# Designing a minibinder against bacterial endoribonuclease YbeY

Target sequence: MSDNTFSLSSTIAHYPTFPYREMKDAILGKKYELSVAFVGTARAQKLNVAYRQKTYVPNVLSFPLDDAHGEIYLCPEIAYPEAKDFNLTKDGYIAFLFIHGLLHLKGHDHGATMEALEQRYMKRFNIA

Starting binder, 83 residues: QKPLSKMTAYFGDGIRFELRDARLTIEAESPYGGSLYVEARVDLRTGEILEVLRLERRRKRIDIAYLFRLFRRMYRGMLRRLR

Predicted structure:
Amino acid sequence: MSDNTFSLSSTIAHYPTFPYREMKDAILGKKYELSVAFVGTARAQKLNVAYRQKTYVPNVLSFPLDDAHGEIYLCPEIAYPEAKDFNLTKDGYIAFLFIHGLLHLKGHDHGATMEALEQRYMKRFNIA
Amino acid sequence: QKPLSKMTAYFGDGIRFELRDARLTIEAESPYGGSLYVEARVDLRTGEILEVLRLERRRKRIDIAYLFRLFRRMYRGMLRRLR
Repeated sequence: MSDNTFSLSSTIAHYPTFPYREMKDAILGKKYELSVAFVGTARAQKLNVAYRQKTYVPNVLSFPLDDAHGEIYLCPEIAYPEAKDFNLTKDGYIAFLFIHGLLHLKGHDHGATMEALEQRYMKRFNIA
Repeated sequence: QKPLSKMTAYFGDGIRFELRDARLTIEAESPYGGSLYVEARVDLRTGEILEVLRLERRRKRIDIAYLFRLFRRMYRGMLRRLR
């Protein structure tokens, strides 16, 4: 039996080590099907153009494909320089963006509830 | 030290900040069908919102106070990097 509710792929050489499946399971539940991809700036931009008609390079994209299926794309190259603005380590900021994406897929929008949940999960997984 | 005269920044999926002089524009979109457009006057020393000049929104899914806090966090971080 292969576990098909979580996949992680990368088109880039390096990305931070975190318990991505555990984080996904904690926020979305074990039955939610999540695909995570780490991508470079060119691919991130292409996705933003294709799916949102925006030309900037995004640091994270979250696609709620249906109630129990979604995708998250992360771009460390554009994200890493921003980490200091949030008083986070480079790796911690990637984890923060991942949590942000998970909460979007759970149905949260930008607001106080999402902000509080972000802080809770960052503490739970010891992210700095 | 000189405040930022122009700044464009993006956060995650669908938030754009643009600062020109003391005027901040925020555009935000939700994957669930909401949007928000705000123009505000900003204290360039602190990043605090002094006055909301224009507010347009579609559906109340996006919290304007969150956007102001996010902007302030990013703006103050950028100021620290310039020192």

All structures and outcomes here are computed predictions, which real binding may not follow.

## p.Gly14Ile/p.Arg80Tyr

This candidate scores below the starting design. The binder's Gly14 originally grazes target Arg52 and Tyr56, and its helical Arg80 hydrogen-bonds to target Asn87. The new binder cannot be placed reliably, so neither replacement can be singled out.

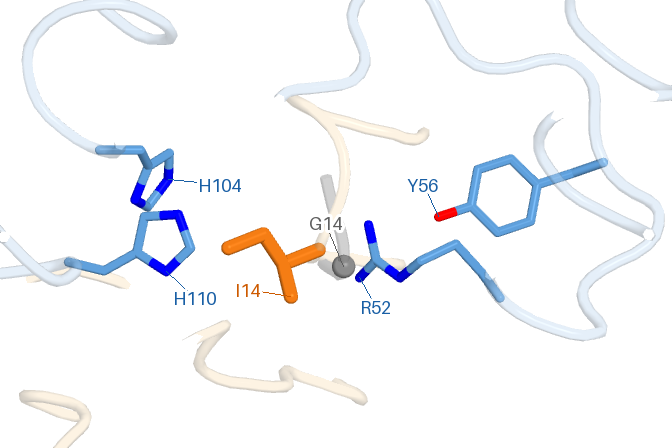
The p.Gly14Ile site near Arg52, Tyr56, His104 and His110, with old side chains gray, new ones orange and target residues blue. Here and below, any dashes link polar atoms that lie close in one sampled model; the description keeps to bonds found in a majority of the models.

## p.Phe11Gln

Predicted binding is essentially unchanged. In the binder's first strand, Phe11 lies against target Phe86, Phe96, Leu97 and His100. Glutamine instead meets target Tyr56 and forms backbone hydrogen bonds with Asn59, perhaps offsetting the lost hydrophobic packing. Phe11 stays.

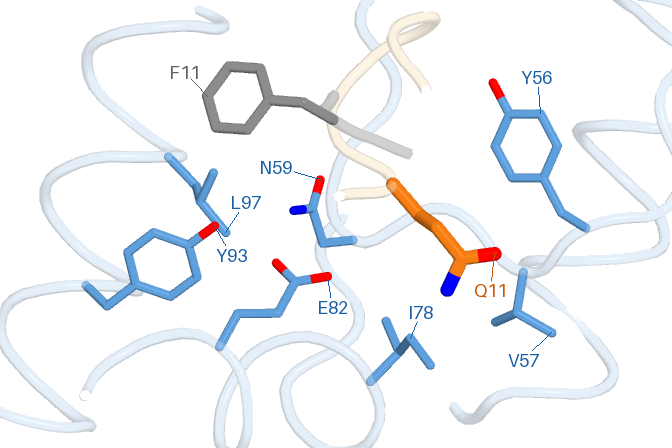
The p.Phe11Gln replacement with target Tyr56, Asn59, Tyr93 and Leu97.

## p.Pro31Tyr/p.Asp63Glu

This pair of loop replacements scores above the starting design and becomes the current lead. Tyr31 keeps proline's contacts with target Pro64 and His104, and adds packing and a hydrogen bond at Ser62. Glu63 retains contacts with target His110 and Gly111 while hydrogen-bonding to the Ala112 backbone. Greater reach at either position could explain the gain.

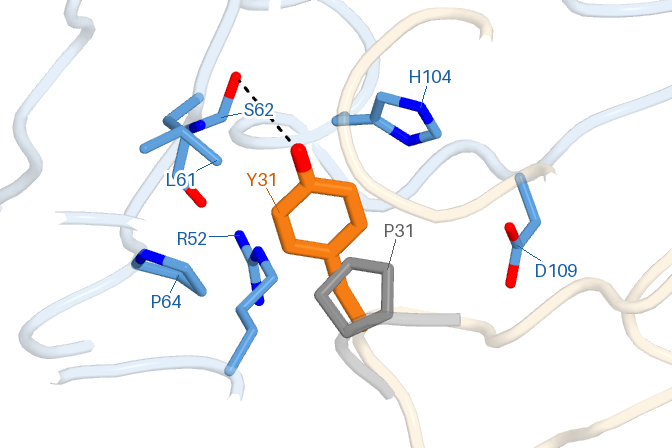
The p.Pro31Tyr replacement beside target Ser62, Pro64 and His104.

## p.Arg61Gly/p.Arg80Asn/p.Arg81Phe

These replacements are predicted to diminish binding. Binder loop residue 61 loses its salt bridge to target Asp109 and its hydrogen bond to Gly107. Phe81 exchanges a bridge to target Asp85 for packing on Lys84, and Asn80 has no lasting contact. The missing charge pairs are a likely cost.

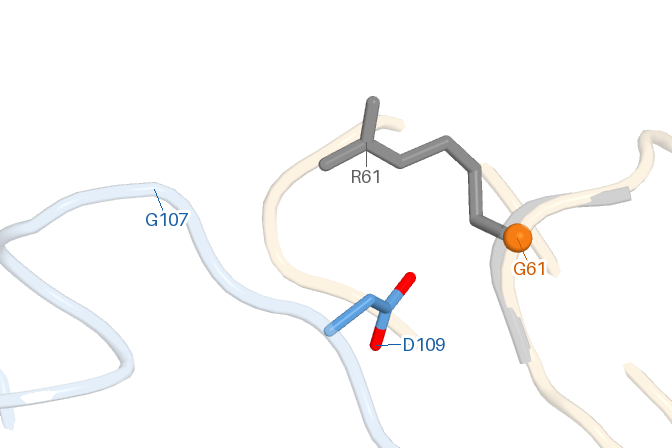
The p.Arg61Gly site with target Gly107 and Asp109.

## p.Phe11Trp

Tryptophan is predicted to boost binding, and this candidate becomes the current lead. It preserves packing against target Phe86, Phe96, Leu97 and His100 and adds a hydrogen bond to Tyr93. The indole ring probably suits this largely hydrophobic site by combining a broad surface with a hydrogen-bond donor.

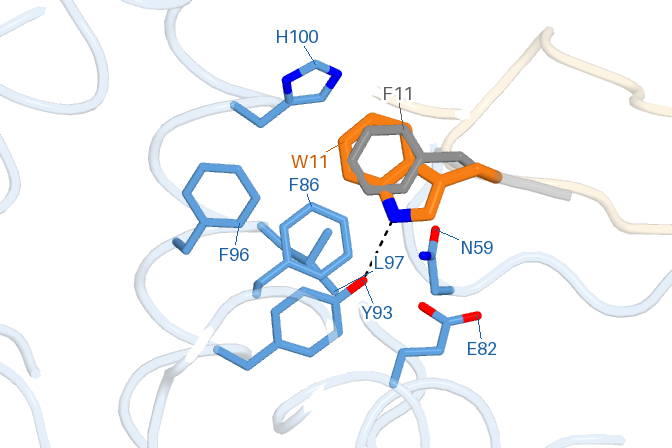
The p.Phe11Trp replacement among target Phe86, Tyr93, Phe96, Leu97 and His100.

## p.Tyr31Glu/p.Glu63Leu/p.Met74Lys

The candidate scores far below the current lead and has no dependable pose. It removes the binder ring that rests on target Ser62 and His104, and the carboxylate that bonds to Ala112. Binder Met74 only brushes target Asp85, so the loop changes look the likelier causes.

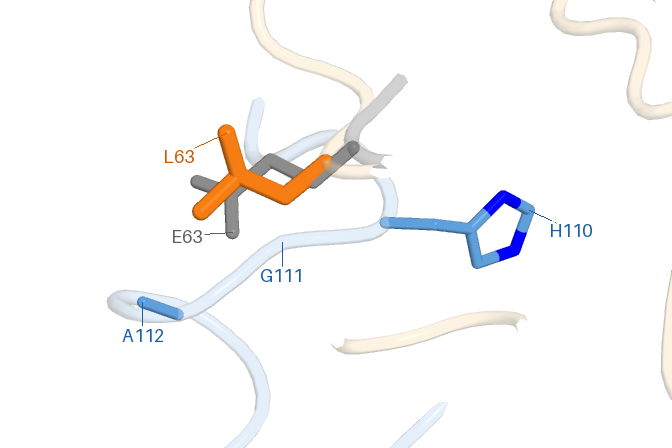
The p.Glu63Leu site near target His110, Gly111 and Ala112.

## p.Arg80Gln

This replacement scores level with the current lead and is not kept. Binder Arg80 only skims target Lys84 and Asp85 here, so little seems lost when glutamine makes no persistent contact.

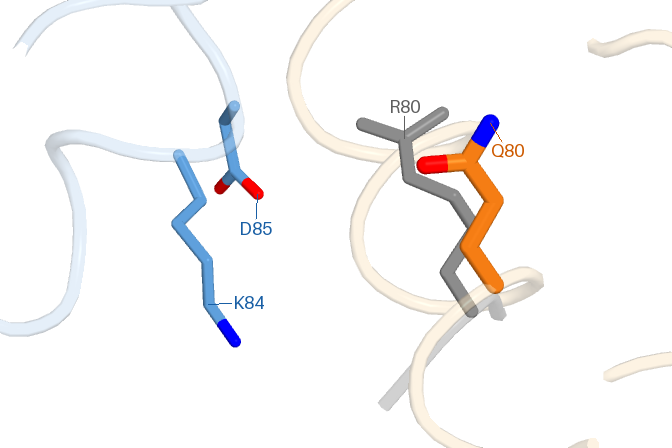
The p.Arg80Gln replacement near target Lys84 and Asp85.

## p.Trp11Asn/p.Glu63Pro

Predicted binding diminishes sharply, and no reliable complex emerges. Asparagine cannot cover the target surface around Phe96 and Leu97 as tryptophan does. Proline lacks a backbone NH and may disturb the binder's main-chain pairing with target His110. Either could be responsible.

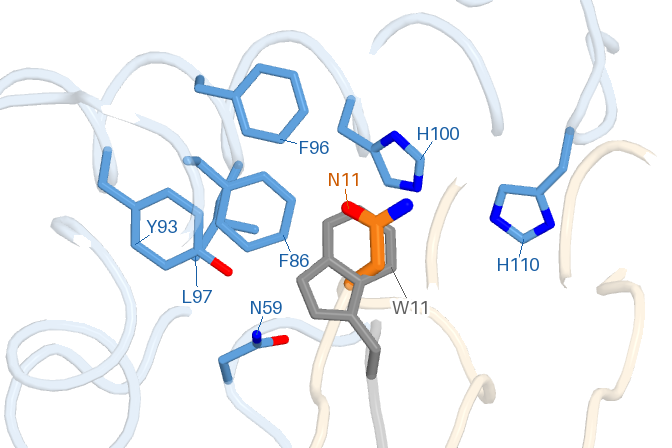
The p.Trp11Asn site with target Phe86, Tyr93, Phe96, Leu97 and His100.

## p.Gly14Gln/p.Arg61Ser/p.Arg69Tyr

This combination scores far below the current lead, leaving the binder's placement uncertain. Its Arg61 and Arg69 normally pair with target Asp109 and Glu115, and neither substitute carries a charge. That loss may matter, though Gln14's effect cannot be separated.

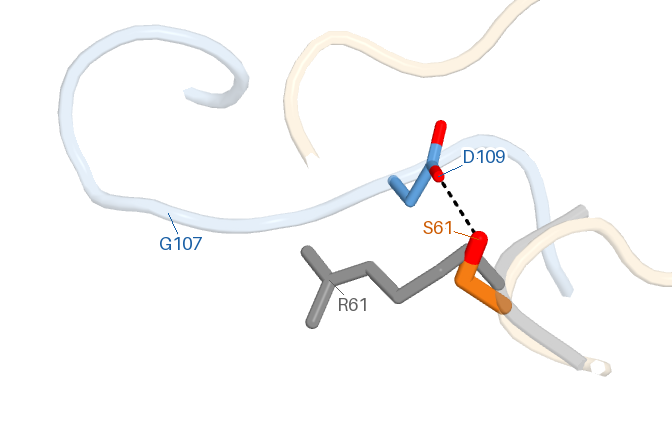
The p.Arg61Ser site with target Gly107 and Asp109.

## p.Asp13Phe/p.Tyr32Ser

Together, these loop replacements are predicted to diminish binding. Binder Asp13 touches target Leu61 and hydrogen-bonds with Arg52 and Ser62, whereas phenylalanine only leans on Arg52. Ser32 gives up tyrosine's contacts with target His104 and Gly107, presumably being too short to reach.

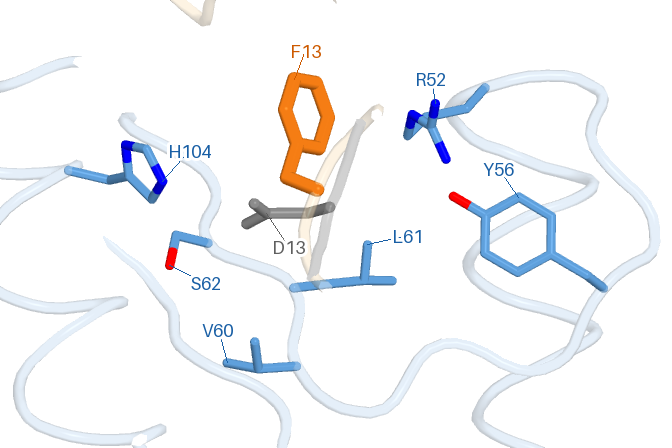
The p.Asp13Phe replacement near target Arg52, Leu61 and Ser62.

## p.Gly14Leu/p.Ile15Val/p.Leu55Val

The candidate scores above the current lead and takes its place. Where glycine offers no side chain, binder Leu14 packs against target His104 and His110. Val15 loosens isoleucine's contact with His110, and position 55 remains off the interface. Binder Trp11 now packs on target Tyr93 and His110 too, and its hydrogen bond shifts to His100. Leu14 plausibly drives the gain, but is not tested alone.

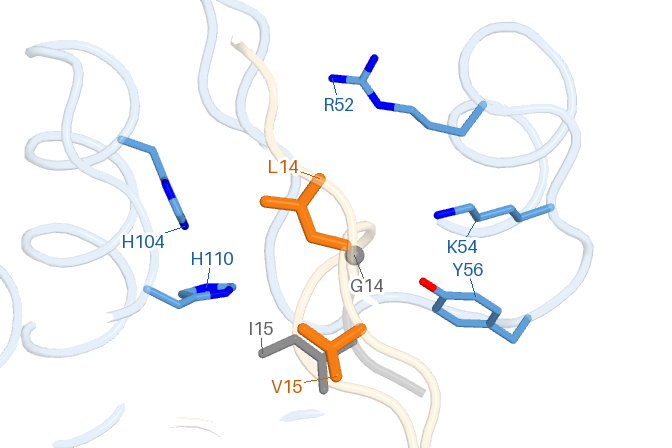
The p.Gly14Leu/p.Ile15Val replacements near target Tyr56, His104 and His110.

## p.Tyr31Phe/p.Glu63Ala/p.Arg81Ala

A large drop in binding is predicted. Phe31 retains most of tyrosine's packing but lacks the hydroxyl that bonds to target Ser62. Ala63 keeps only the backbone bond to target His110, and Ala81 loses the Asp85 salt bridge. These polar losses may add up, alongside fewer contacts from binder Trp11.

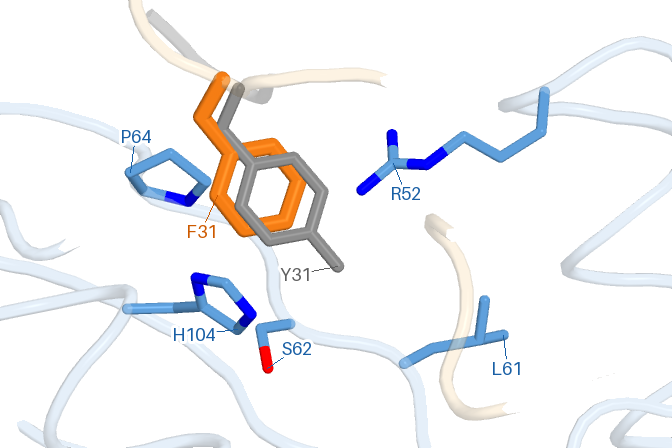
The p.Tyr31Phe replacement beside target Ser62, Pro64 and His104.

## p.Asp13Glu/p.Tyr32Ser

This pair scores far below the current lead. Despite keeping the charge, Glu13 loses the salt bridge that aspartate now makes with target Arg52, suggesting that length matters. Ser32 also forfeits packing on target Pro64, His104 and Gly107 and hydrogen bonds to the His104 and Leu105 backbone.

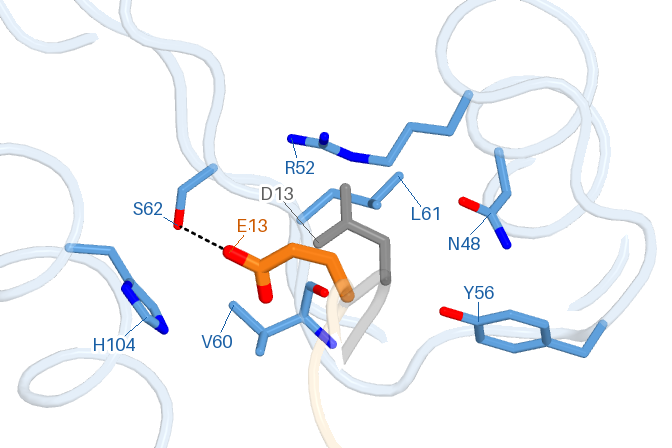
The p.Asp13Glu replacement near target Arg52, Tyr56, Leu61 and Ser62.

## p.Tyr10Trp

The larger ring is predicted to diminish binding greatly. Either residue packs on target Tyr56, so the local contact explains little. Neighboring binder Trp11, however, loses packing on target Tyr93 and His110 and its bond to His100, suggesting that the extra bulk unsettles the strand.

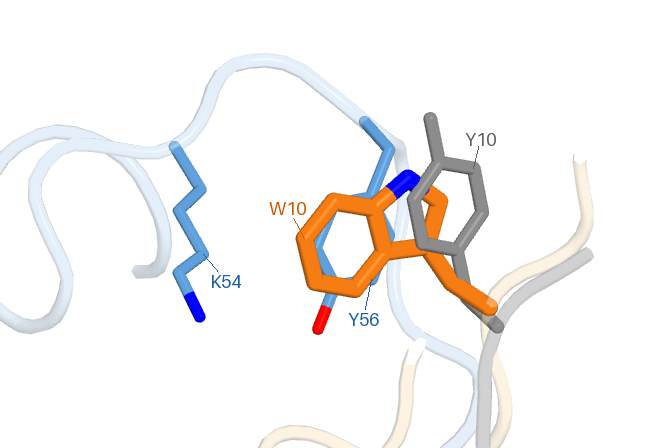
The p.Tyr10Trp replacement beside target Lys54 and Tyr56.

## p.Tyr10Arg/p.Trp11Leu

The candidate scores far below the current lead. Arg10 still lies against target Tyr56, but Leu11 reaches only His100, apparently leaving the hydrophobic site underfilled. Binder Tyr32 also loses its packing on target Pro64 and His104.

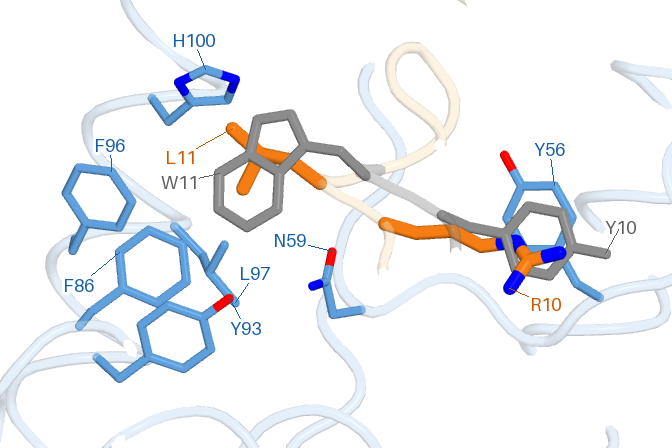
The p.Tyr10Arg/p.Trp11Leu replacements with target Tyr56, Phe86, Phe96, Leu97 and His100.

## p.Tyr10Phe/p.Leu14Asp/p.Arg57Lys

Predicted binding falls steeply. Phe10 keeps the contact with target Tyr56, and binder position 57 remains off the interface. Asp14 hydrogen-bonds to target His104 and His110, but these bonds may not repay the cost of stripping water from a carboxylate. Binder Trp11 also loses its bond to target His100.

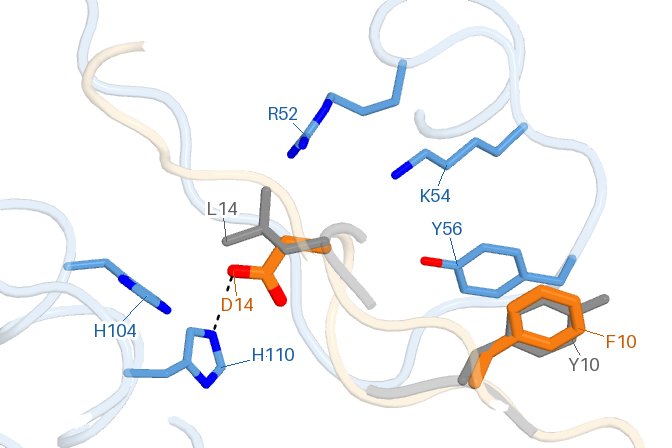
The p.Tyr10Phe/p.Leu14Asp replacements near target Tyr56, His104 and His110.

## p.Tyr31Asp

Aspartate scores far below tyrosine. It gains a salt bridge with target Arg52 and still touches Pro64, but abandons Ser62 and His104. The new charge pair appears a poor substitute for a hydroxyl-bearing ring that spans this patch.

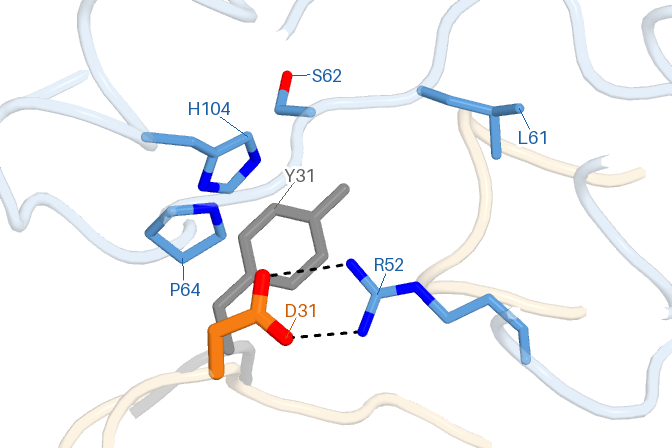
The p.Tyr31Asp replacement with target Arg52, Ser62, Pro64 and His104.

## p.Asp13Gln

This replacement is predicted to diminish binding. Glutamine still packs on target Arg52 and Leu61 and bonds to the Ser62 backbone, but cannot form the Arg52 salt bridge. Binder Tyr31 and Tyr32 also lose some packing, so the cost may extend beyond the charge.

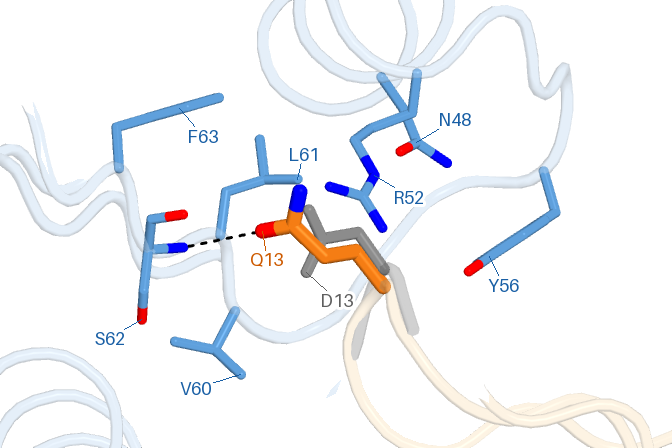
The p.Asp13Gln replacement near target Arg52, Leu61 and Ser62.

## p.Asp13Ile

Isoleucine scores far below the current lead and yields no trustworthy pose. It cannot pair with target Arg52 as aspartate does, and its branched side chain may fit the binder loop poorly.

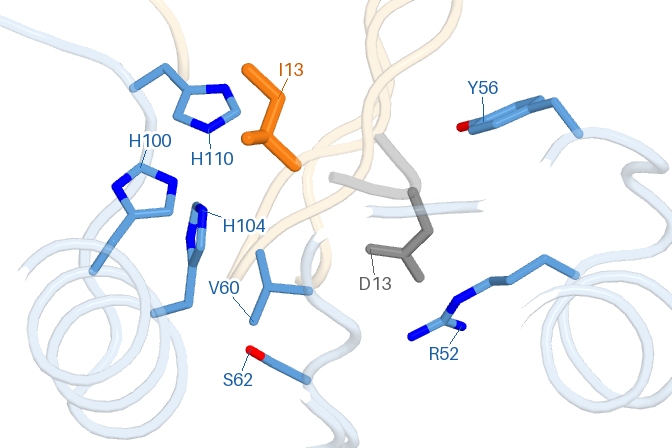
The p.Asp13Ile variant laid onto the earlier design's pose, near target Arg52, Tyr56 and Ser62.

## The resulting design

The best design carries p.Phe11Trp/p.Gly14Leu/p.Ile15Val/p.Pro31Tyr/p.Leu55Val/p.Asp63Glu. It scores far above the start, with a confidently predicted interface.

Final sequence: QKPLSKMTAYWGDLVRFELRDARLTIEAESYYGGSLYVEARVDLRTGEILEVLRVERRRKRIEIAYLFRLFRRMYRGMLRRLR

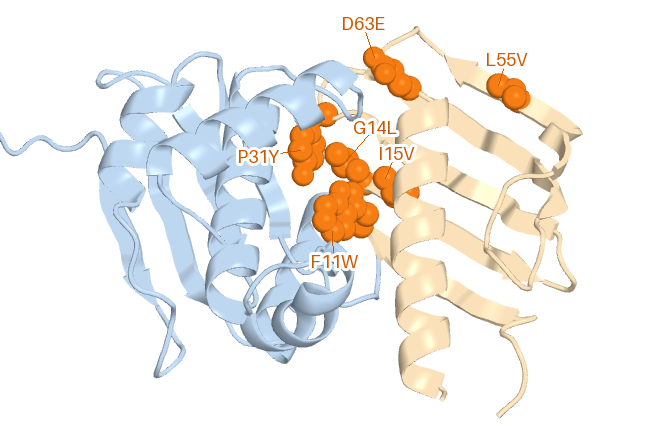
The final complex, with the target pale blue, the binder pale orange and side chains that differ from the start as orange spheres.

## What YbeY wants from a binder

The predictions favor tryptophan at binder position 11, against target Phe86, Tyr93, Phe96, Leu97 and His100. They favor a short acid at 13 beside target Arg52, and tyrosine at 31 across Ser62, Pro64 and His104. Tyr10 is preferred to the bulkier tryptophan. Single replacements support each of these choices.

Evidence from combined replacements favors binder Leu14 against target His104 and His110, Tyr32 along the target backbone at His104 and Leu105, and Glu63 reaching Ala112. Position 14 seems selective, since candidates with isoleucine, glutamine or aspartate there score poorly. Binder arginines 61, 69 and 81 appear worth keeping for target Asp109, Glu115 and Asp85, while Arg80 is dispensable in the one design where it is changed alone.

The predictions argue against shrinking the binder's Trp11, Tyr31 or Tyr32, lengthening or neutralizing Asp13, and trading broad packing for an isolated charged contact.